User: My target is the translation initiation factor eIF1: MSTSIENLKSFDPFADTGDDDTQSTNYIHIRCQQRNGRKTITTVQGVPAEYDLKRILKTLKKDFGCNGHINKDEELGDILQLQGDQRGKVMEFLTSALQIDKKTIQVHGF

The starting nanobody is: DVQLVESGGGLVQPGGSLRLSCAASGFDIEGYSFGWFRQAPGKEREFIGAIFGRGGSEFYAISEKGRFTISRDNSKNTLYLQMNSLRPEDTAVYYCAKILFFFLKDDGGENYWGQGTLVTVSS

This is the structural model for those sequences.
């Protein structure tokens, strides 16, 4: 029992938001939409402002083999748009590469 | 304290090979994504490539594809950069970092990087 506490203490990359129930009202929304008959797009809304969305887009386009754009919205902020159904790949990127808590990510449509 | 420490640099002849290590302490690397970068004297830091978390995919800058390979060994909590067919223009300080720092806006922060490991390719 006591050995697990040492790992928790020494492994805390979340020191500022660690073990408390911090209220967060900002969710990242991943949606999939059909356009022009059968064309599918994936949108990602609410990526935190400290991230460079242009670098993210460039990386995802190359890694996923798809096209994409950033759409600006005055109220919702910048929205990442990718061609195809990329919801799963986006979810993995947000959690593994950006280390975003999956509890703050909502994947719509599955 | 969470750290990534680069090692394995040194002097190597053109055409040679070198394997750099990036040892993690204070956390387990499994499930996280990492990148390798380099900075030659007088130049901006250059992205080499990344290895992504549980998906396991690898991404390389086009100019370095085929000569460089990124890998991980979760049991040793270590990432690797295998460099082959080295050229004098590969001379640089090499860095590893959590890939999230590559995606952050940099309005003035400079504390994302370790000491790096120097690779010198010279005859």
């Amino acid at each position: 029992m006591s050995t697990s506490i040492e790992n928790l203490k020494s492994f805390d990359p979340f020191a500022d938001t660690g073990d408390d129930d911090t209220q967060s009202t900002n969710y990242i929304h991943i949606r999939c939409q059909q356009r022009n008959g059968r064309k599918t797009i994936t949108t990602v809304q609410g990526v935190p402002a400290e991230y460079d969305l242009k670098r993210i887009l460039k990386t995802l386009k190359k890694d996923f083999g798809c096209n994409g754009h950033i759409n600006k919205d005055e109220e919702l902020g910048d929205i990442l748009q990718l061609q195809g159904d990329q919801r799963g790949k986006v979810m993995e990127f947000l959690t593994s590469a950006l280390q975003i808590d999956k509890k703050t990510i909502q994947v719509h449509g599955f | 304290d969470v750290q990534l420490v680069e090692s394995g640099g040194g002097l190597v002849q053109p055409g040679g090979s070198l394997r750099l290590s990036c040892a993690a302490s204070g956390f387990d690397i499994e499930g996280y994504s990492f990148g390798w970068f380099r900075q030659a004297p007088g130049k901006e830091r250059e992205f080499i490539g990344a290895i992504f978390g549980r998906g396991g995919s690898e991404f390389y800058a086009i100019s370095e594809k085929g000569r460089f390979t990124i890998s991980r060994d979760n049991s040793k909590n270590t990432l690797y950069l295998q460099m082959n067919s080295l050229r004098p223009e590969d001379t640089a300080v090499y860095y590893c970092a959590k890939i999230l720092f590559f995606f952050l806006k940099d309005d003035g922060g400079e504390n994302y990087w370790g000491q790096g490991t120097l690779v010198t390719v010279s005859s």

How does it sit?

Advisor: Numbering each chain sequentially, the binder's CDR3 loop sets F103 against target R55, I56, T59, F93 and L98, with a backbone hydrogen bond to target D52. Binder K105 holds target A49 through D52, while CDR1 and CDR2 meet the helix around target A97. All structures and outcomes here come from comparing computed models, not from measurement.

User: The first variant has S33->H in CDR1, with F103->L and L104->M in CDR3. S33 hydrogen-bonds to target S96, and L104 lies against target E50 and Y51. What happens?

Advisor: Predicted affinity decreases sharply. No reliable pose emerges, so no single swap can be blamed.

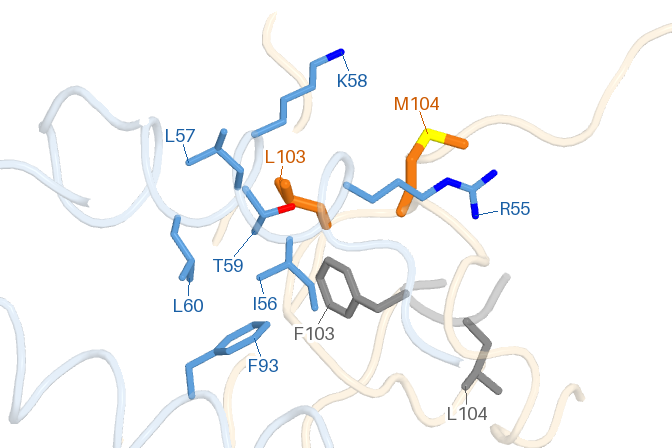
F103->L and L104->M near target R55, I56, T59 and F93, with old side chains gray, new ones orange and target residues blue. Only one of the repeated predictions is pictured each time, with dashes for its possible hydrogen bonds; the text counts only contacts that most of the models share.

User: What about G26->Y, F59->M and F103->Y? G26 in CDR1 has no steady contact, F59 in CDR2 touches target K62, and F103 lies between target helices.

Advisor: This scores far below the start, without a dependable pose. Tyrosine's hydroxyl may suit F103's largely nonpolar surroundings poorly, though that swap isn't isolated.

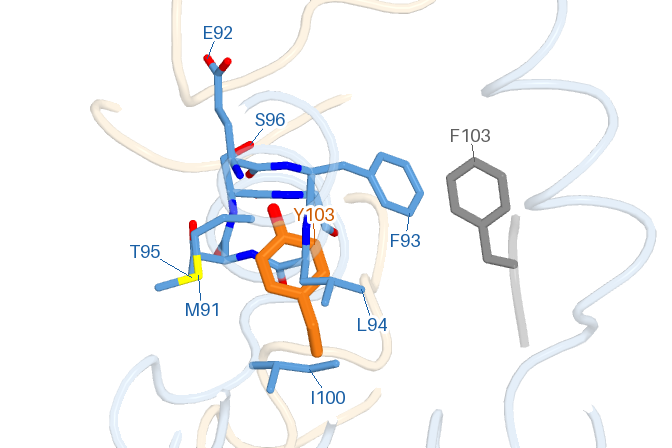
F103->Y, overlaid on the earlier pose, with target F93, L94 and A97.

User: And G26->Q with F52->I? In CDR2, F52 rests on target F93 and A97.

Advisor: The calculation disfavors the pair, so the start remains the running best. The placement is uncertain, but branched isoleucine may replace a flat ring poorly.

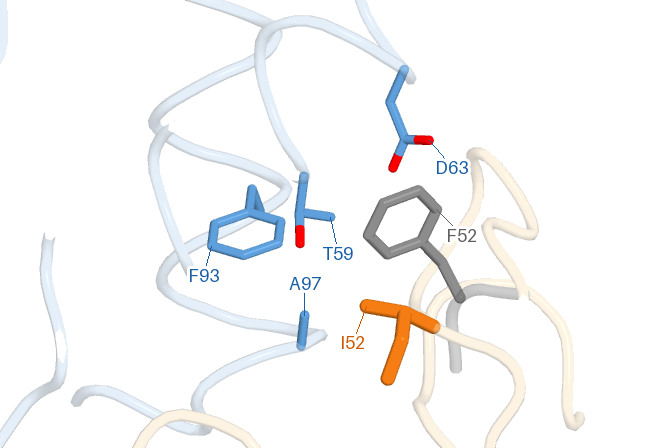
F52->I with target T59, D63, F93 and A97.

User: Next come R54->G and E58->P in CDR2, with F101->V in CDR3. R54 grazes target E92 and S96; the others lack steady contacts.

Advisor: Predicted affinity increases, making this the running best. V101 brushes target R55, G54 and P58 have no steady partners, and binder Y32 and L100 leave target Q99. These contacts don't explain the gain; altered loop shape might.

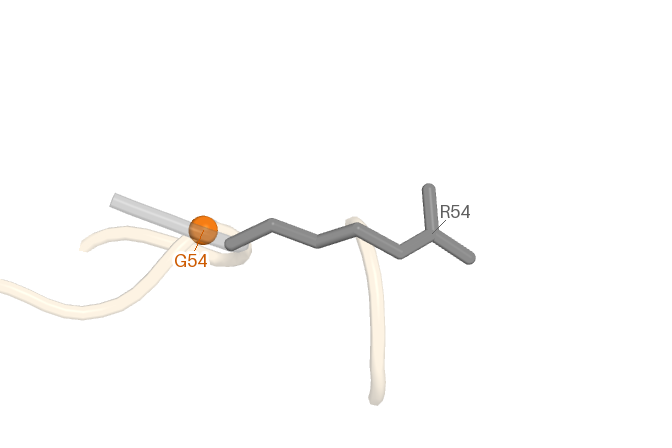
R54->G, with no target residue close enough to draw.

User: On that design, what about S33->N and F52->H? S33 now skims target Q99, and F52 leans on target S96 and A97.

Advisor: The pair is predicted to be beneficial and is carried forward. N33 hydrogen-bonds to target A97's backbone, both new residues meet target Q99, and binder F59 gains target S96. Polar side chains plausibly suit this helix end, where backbone groups are available for bonding.

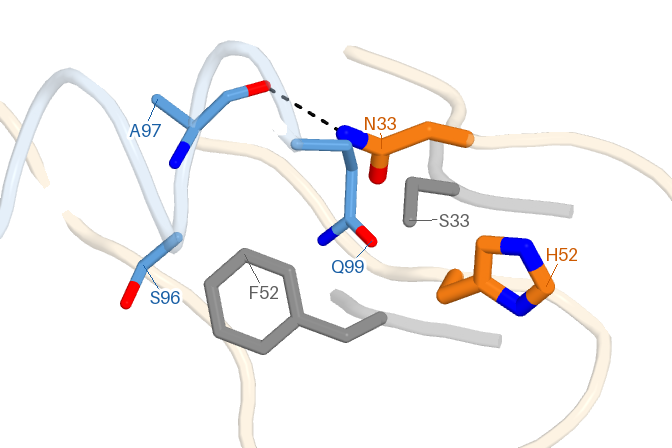
F52->H and S33N's new side chain beside target S96, A97 and Q99.

User: Then N33->T and F103->M, changing that new partner of target A97 and the ring between the helices?

Advisor: The calculation strongly disfavors them and finds no convincing pose. Threonine may not reach as asparagine does, and methionine lacks the ring's broad face.

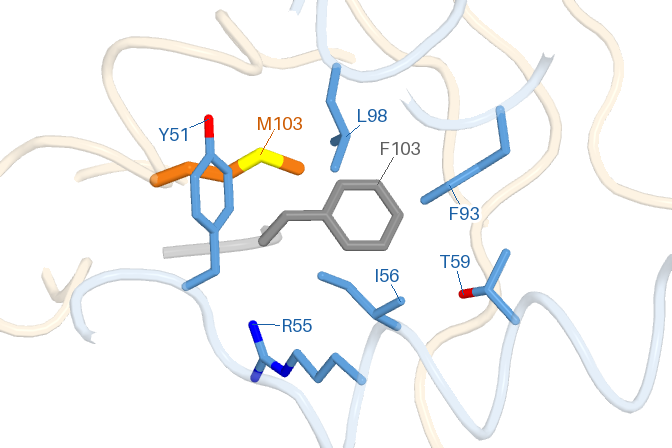
F103->M, overlaid on the earlier pose, among target Y51, I56, F93 and L98.

User: How about L100->E and L104->R in CDR3? Both leucines touch target Y51, and L104 also meets target E50.

Advisor: This scores above the running best and replaces it. E100 has no steady contact, while R104 lightly touches target E50, Y51, D52 and R55. Binder H52 gains a hydrogen bond to target A97's backbone and framework E44 reaches target K58, although binder N33 loses target Q99 and binder F102 loses target R55. Arginine may complement the acidic loop, but neither swap is tested alone.

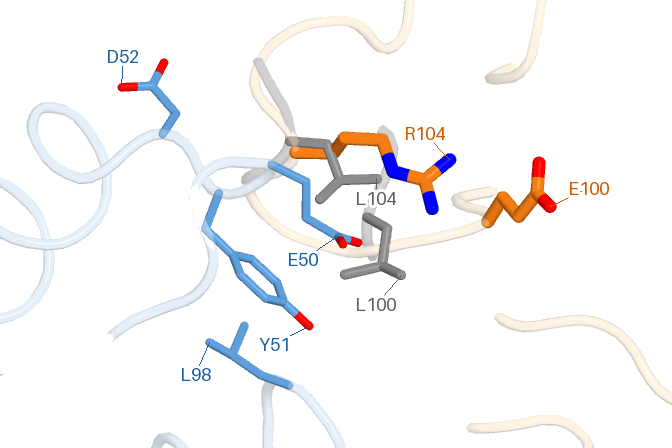
L104->R and L100->E with target E50, Y51, D52 and L98.

User: What of H52->L with E110->D? H52 bonds to target A97 and touches target Q99; E110 in CDR3 has no regular partner.

Advisor: Predicted affinity decreases greatly. The pose shifts, L52 rests on target S96, and binder F59 loses target S96 and A97. Leucine's side chain cannot hydrogen-bond, which may contribute.

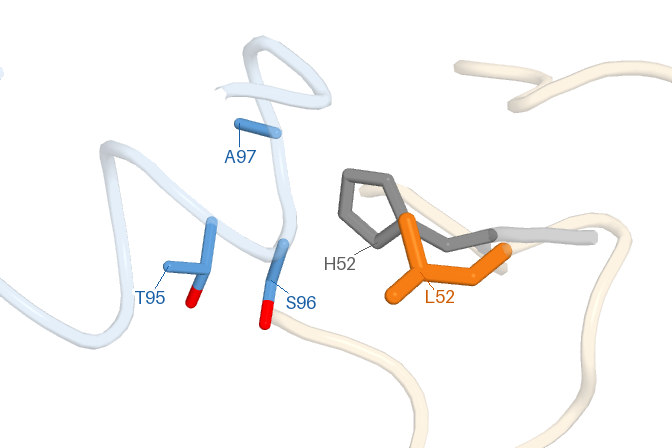
H52->L near target T95, S96 and A97, with the old binder overlaid on the new pose.

User: Suppose that histidine changes by H52->Y, alongside R104->K, where arginine skims the target's E50 loop?

Advisor: The variant scores below the running best. Y52 hydrogen-bonds to the backbones of target S96 and A97, and K104 settles against target E50 and Y51. However, binder E44 loses target K58 and binder V101 loses target Y51, perhaps outweighing those additions.

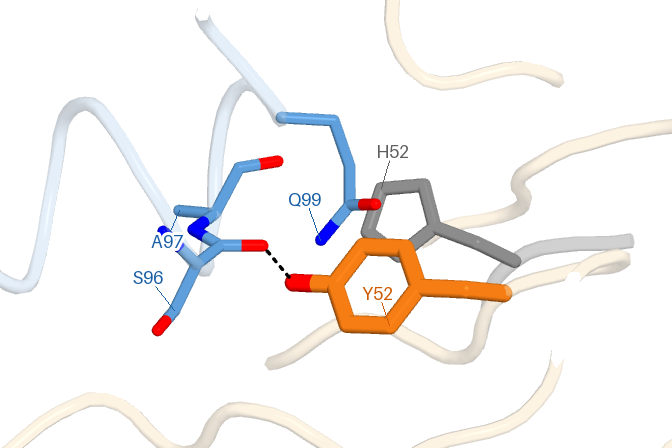
H52->Y beside target S96, A97 and Q99.

User: What about F102->L, K105->F and D107->N in CDR3? F102 grazes target Y51, A97 and L98, K105 hydrogen-bonds to target A49 and E50, and D107 brushes target R55.

Advisor: They are predicted to be strongly deleterious, with no trustworthy pose. Removing lysine's charge and hydrogen-bond donor beside an acidic loop is one plausible cause.

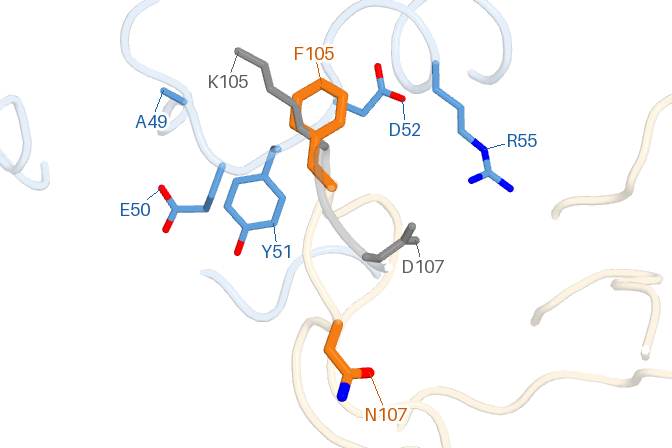
K105->F and D107->N with target A49, E50, Y51, D52 and R55.

User: And V101->Y with F102->M? V101 rests on target Y51, which F102 only brushes.

Advisor: There is a large decrease in predicted affinity. Both new residues merely graze target R55, and binder H52 loses target A97, although binder N33 gains a hydrogen bond to target Q99. Changes in CDR3 seem to spread to the other loops.

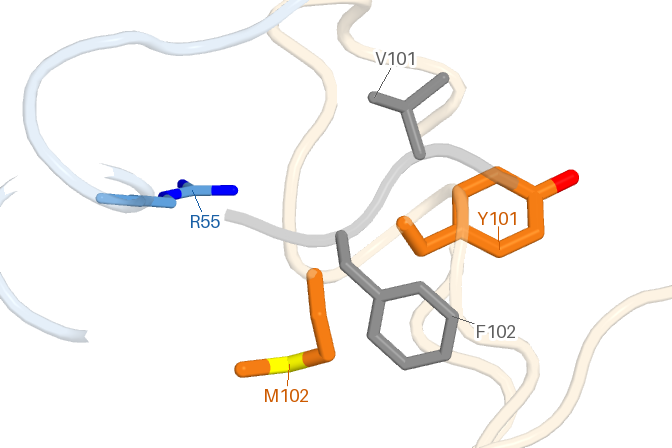
F102->M and V101->Y near target R55, with the old binder overlaid on the new pose.

User: How do V101->M and F103->E fare, replacing the contact with target Y51 and the ring against target I56 and F93?

Advisor: They score far below the running best. No pose is reliable, but putting a charge in F103's hydrophobic site is probably costly.

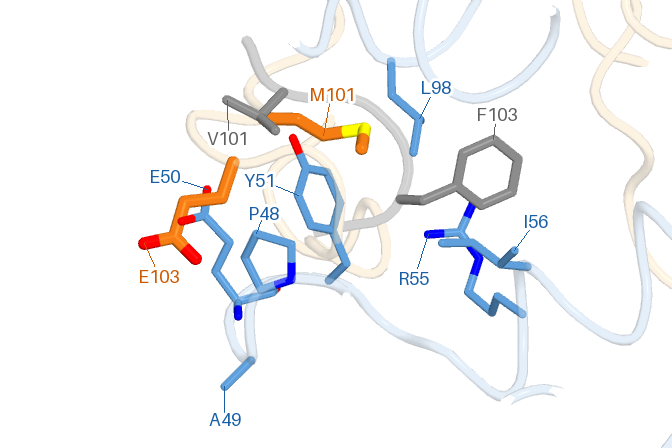
F103->E and V101->M, overlaid on the earlier pose, near target Y51, R55, I56 and L98.

User: Consider H52->Y, G56->S and E110->D. H52 contacts target A97 and Q99; neither G56 in CDR2 nor E110 has a steady partner.

Advisor: The calculation disfavors this variant. Y52 again bonds to target S96 and A97, S56 skims target Q99, and D110 stays unengaged. Binder V101 loses target Y51, as in the other tyrosine variant, suggesting that the larger ring disturbs packing elsewhere.

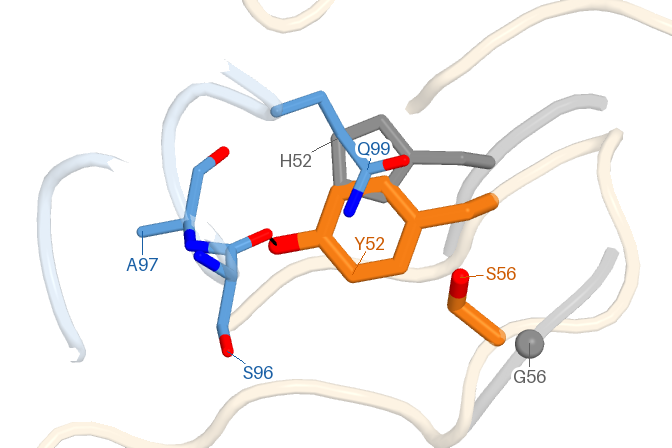
H52->Y and G56->S beside target S96, A97 and Q99.

User: What about F102->L, F103->P and R104->S? F103's backbone bonds to target D52, while its neighbors make only light contacts.

Advisor: Predicted affinity decreases steeply, and the placement is unresolved. Proline lacks both an aromatic ring and a backbone NH, so it could disrupt packing and hydrogen bonding together.

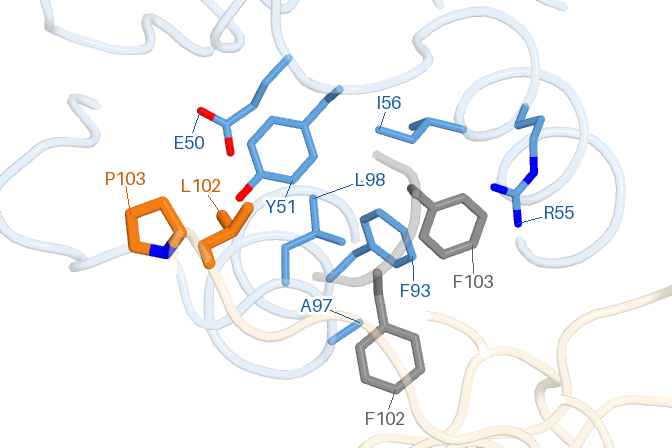
F103->P and F102->L, overlaid on the earlier pose, near target Y51, I56, F93 and L98.

User: And F59->V with D107->I? F59 now covers target F93, S96 and A97, and D107 just reaches target R55.

Advisor: The pair is heavily disfavored by the calculation, with no credible pose. Valine may be too short to cover that helix face, though the other swap could also matter.

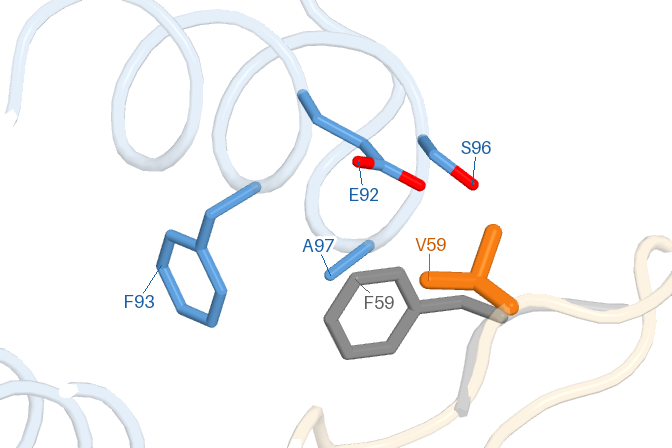
F59->V, overlaid on the earlier pose, with target E92, F93, S96 and A97.

User: What do F103->W and R104->Y do? F103 sits between the target helices, and R104 skims the adjoining loop.

Advisor: They are predicted to be highly deleterious. W103 keeps the old contacts and adds target Y51, and Y104 lies on target E50 and Y51. Yet binder H52 loses target A97 and binder E44 loses target K58, so the added bulk may unsettle the wider fit.

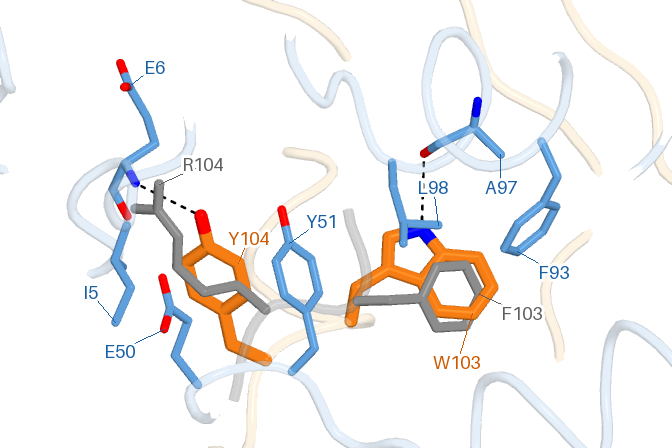
F103->W and R104->Y near target E50, Y51, F93 and L98, with the old binder overlaid on the new pose.

User: How about V101->L, F102->Y and R104->L? All three old residues touch target Y51, V101 most firmly.

Advisor: This scores far below the running best. Without a dependable pose, contacts cannot explain why.

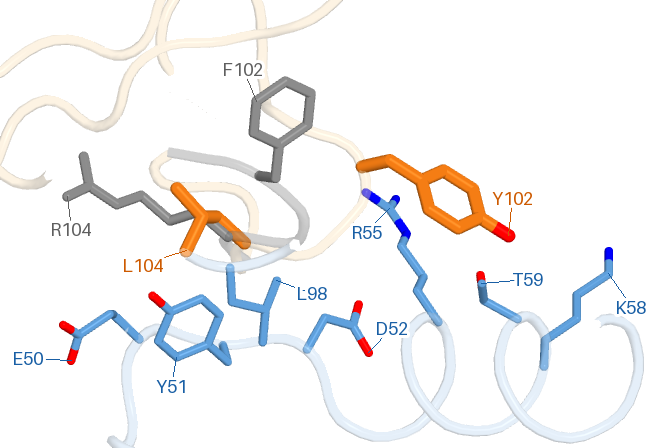
R104->L and F102->Y with target E50, Y51, D52 and R55.

User: Which design is best overall?

Advisor: The one carrying S33->N, F52->H, R54->G, E58->P, L100->E, F101->V and L104->R: DVQLVESGGGLVQPGGSLRLSCAASGFDIEGYNFGWFRQAPGKEREFIGAIHGGGGSPFYAISEKGRFTISRDNSKNTLYLQMNSLRPEDTAVYYCAKIEVFFRKDDGGENYWGQGTLVTVSS

It scores far above the start, with moderate confidence in its predicted interface.

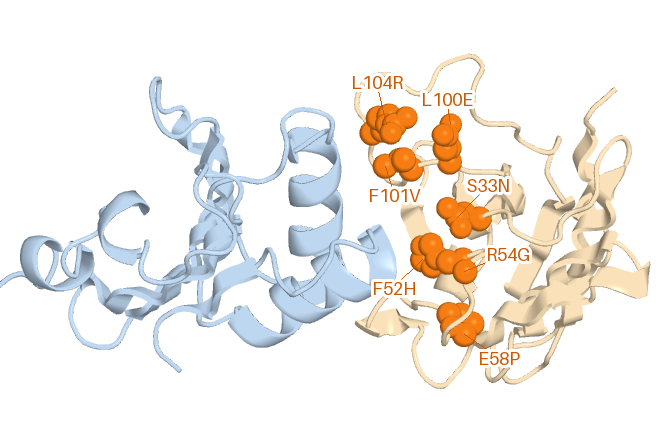
The whole final complex, with the target pale blue, the binder pale orange and side chains that differ from the start as orange spheres.

User: What does this target want from a binder?

Advisor: The predictions favor phenylalanine at binder position 103, against target I56, F93 and L98, and another at 59, over target F93, S96 and A97. They favor polar N33 and H52 at the target's helix end, and positive R104 and K105 beside its acidic loop, with a compact V101 on target Y51. The framework contributes too: its E44, E46 and K65 form modelled salt bridges with target K58, K62 and E92, respectively.

Since swaps come in groups, these preferences are inferences. Still, every variant replacing binder F103 or F102 scores far lower, and those replacing H52, F59 or K105 also fall. The predictions argue against removing those side chains, and against bulkier ones that add local contacts while loosening others.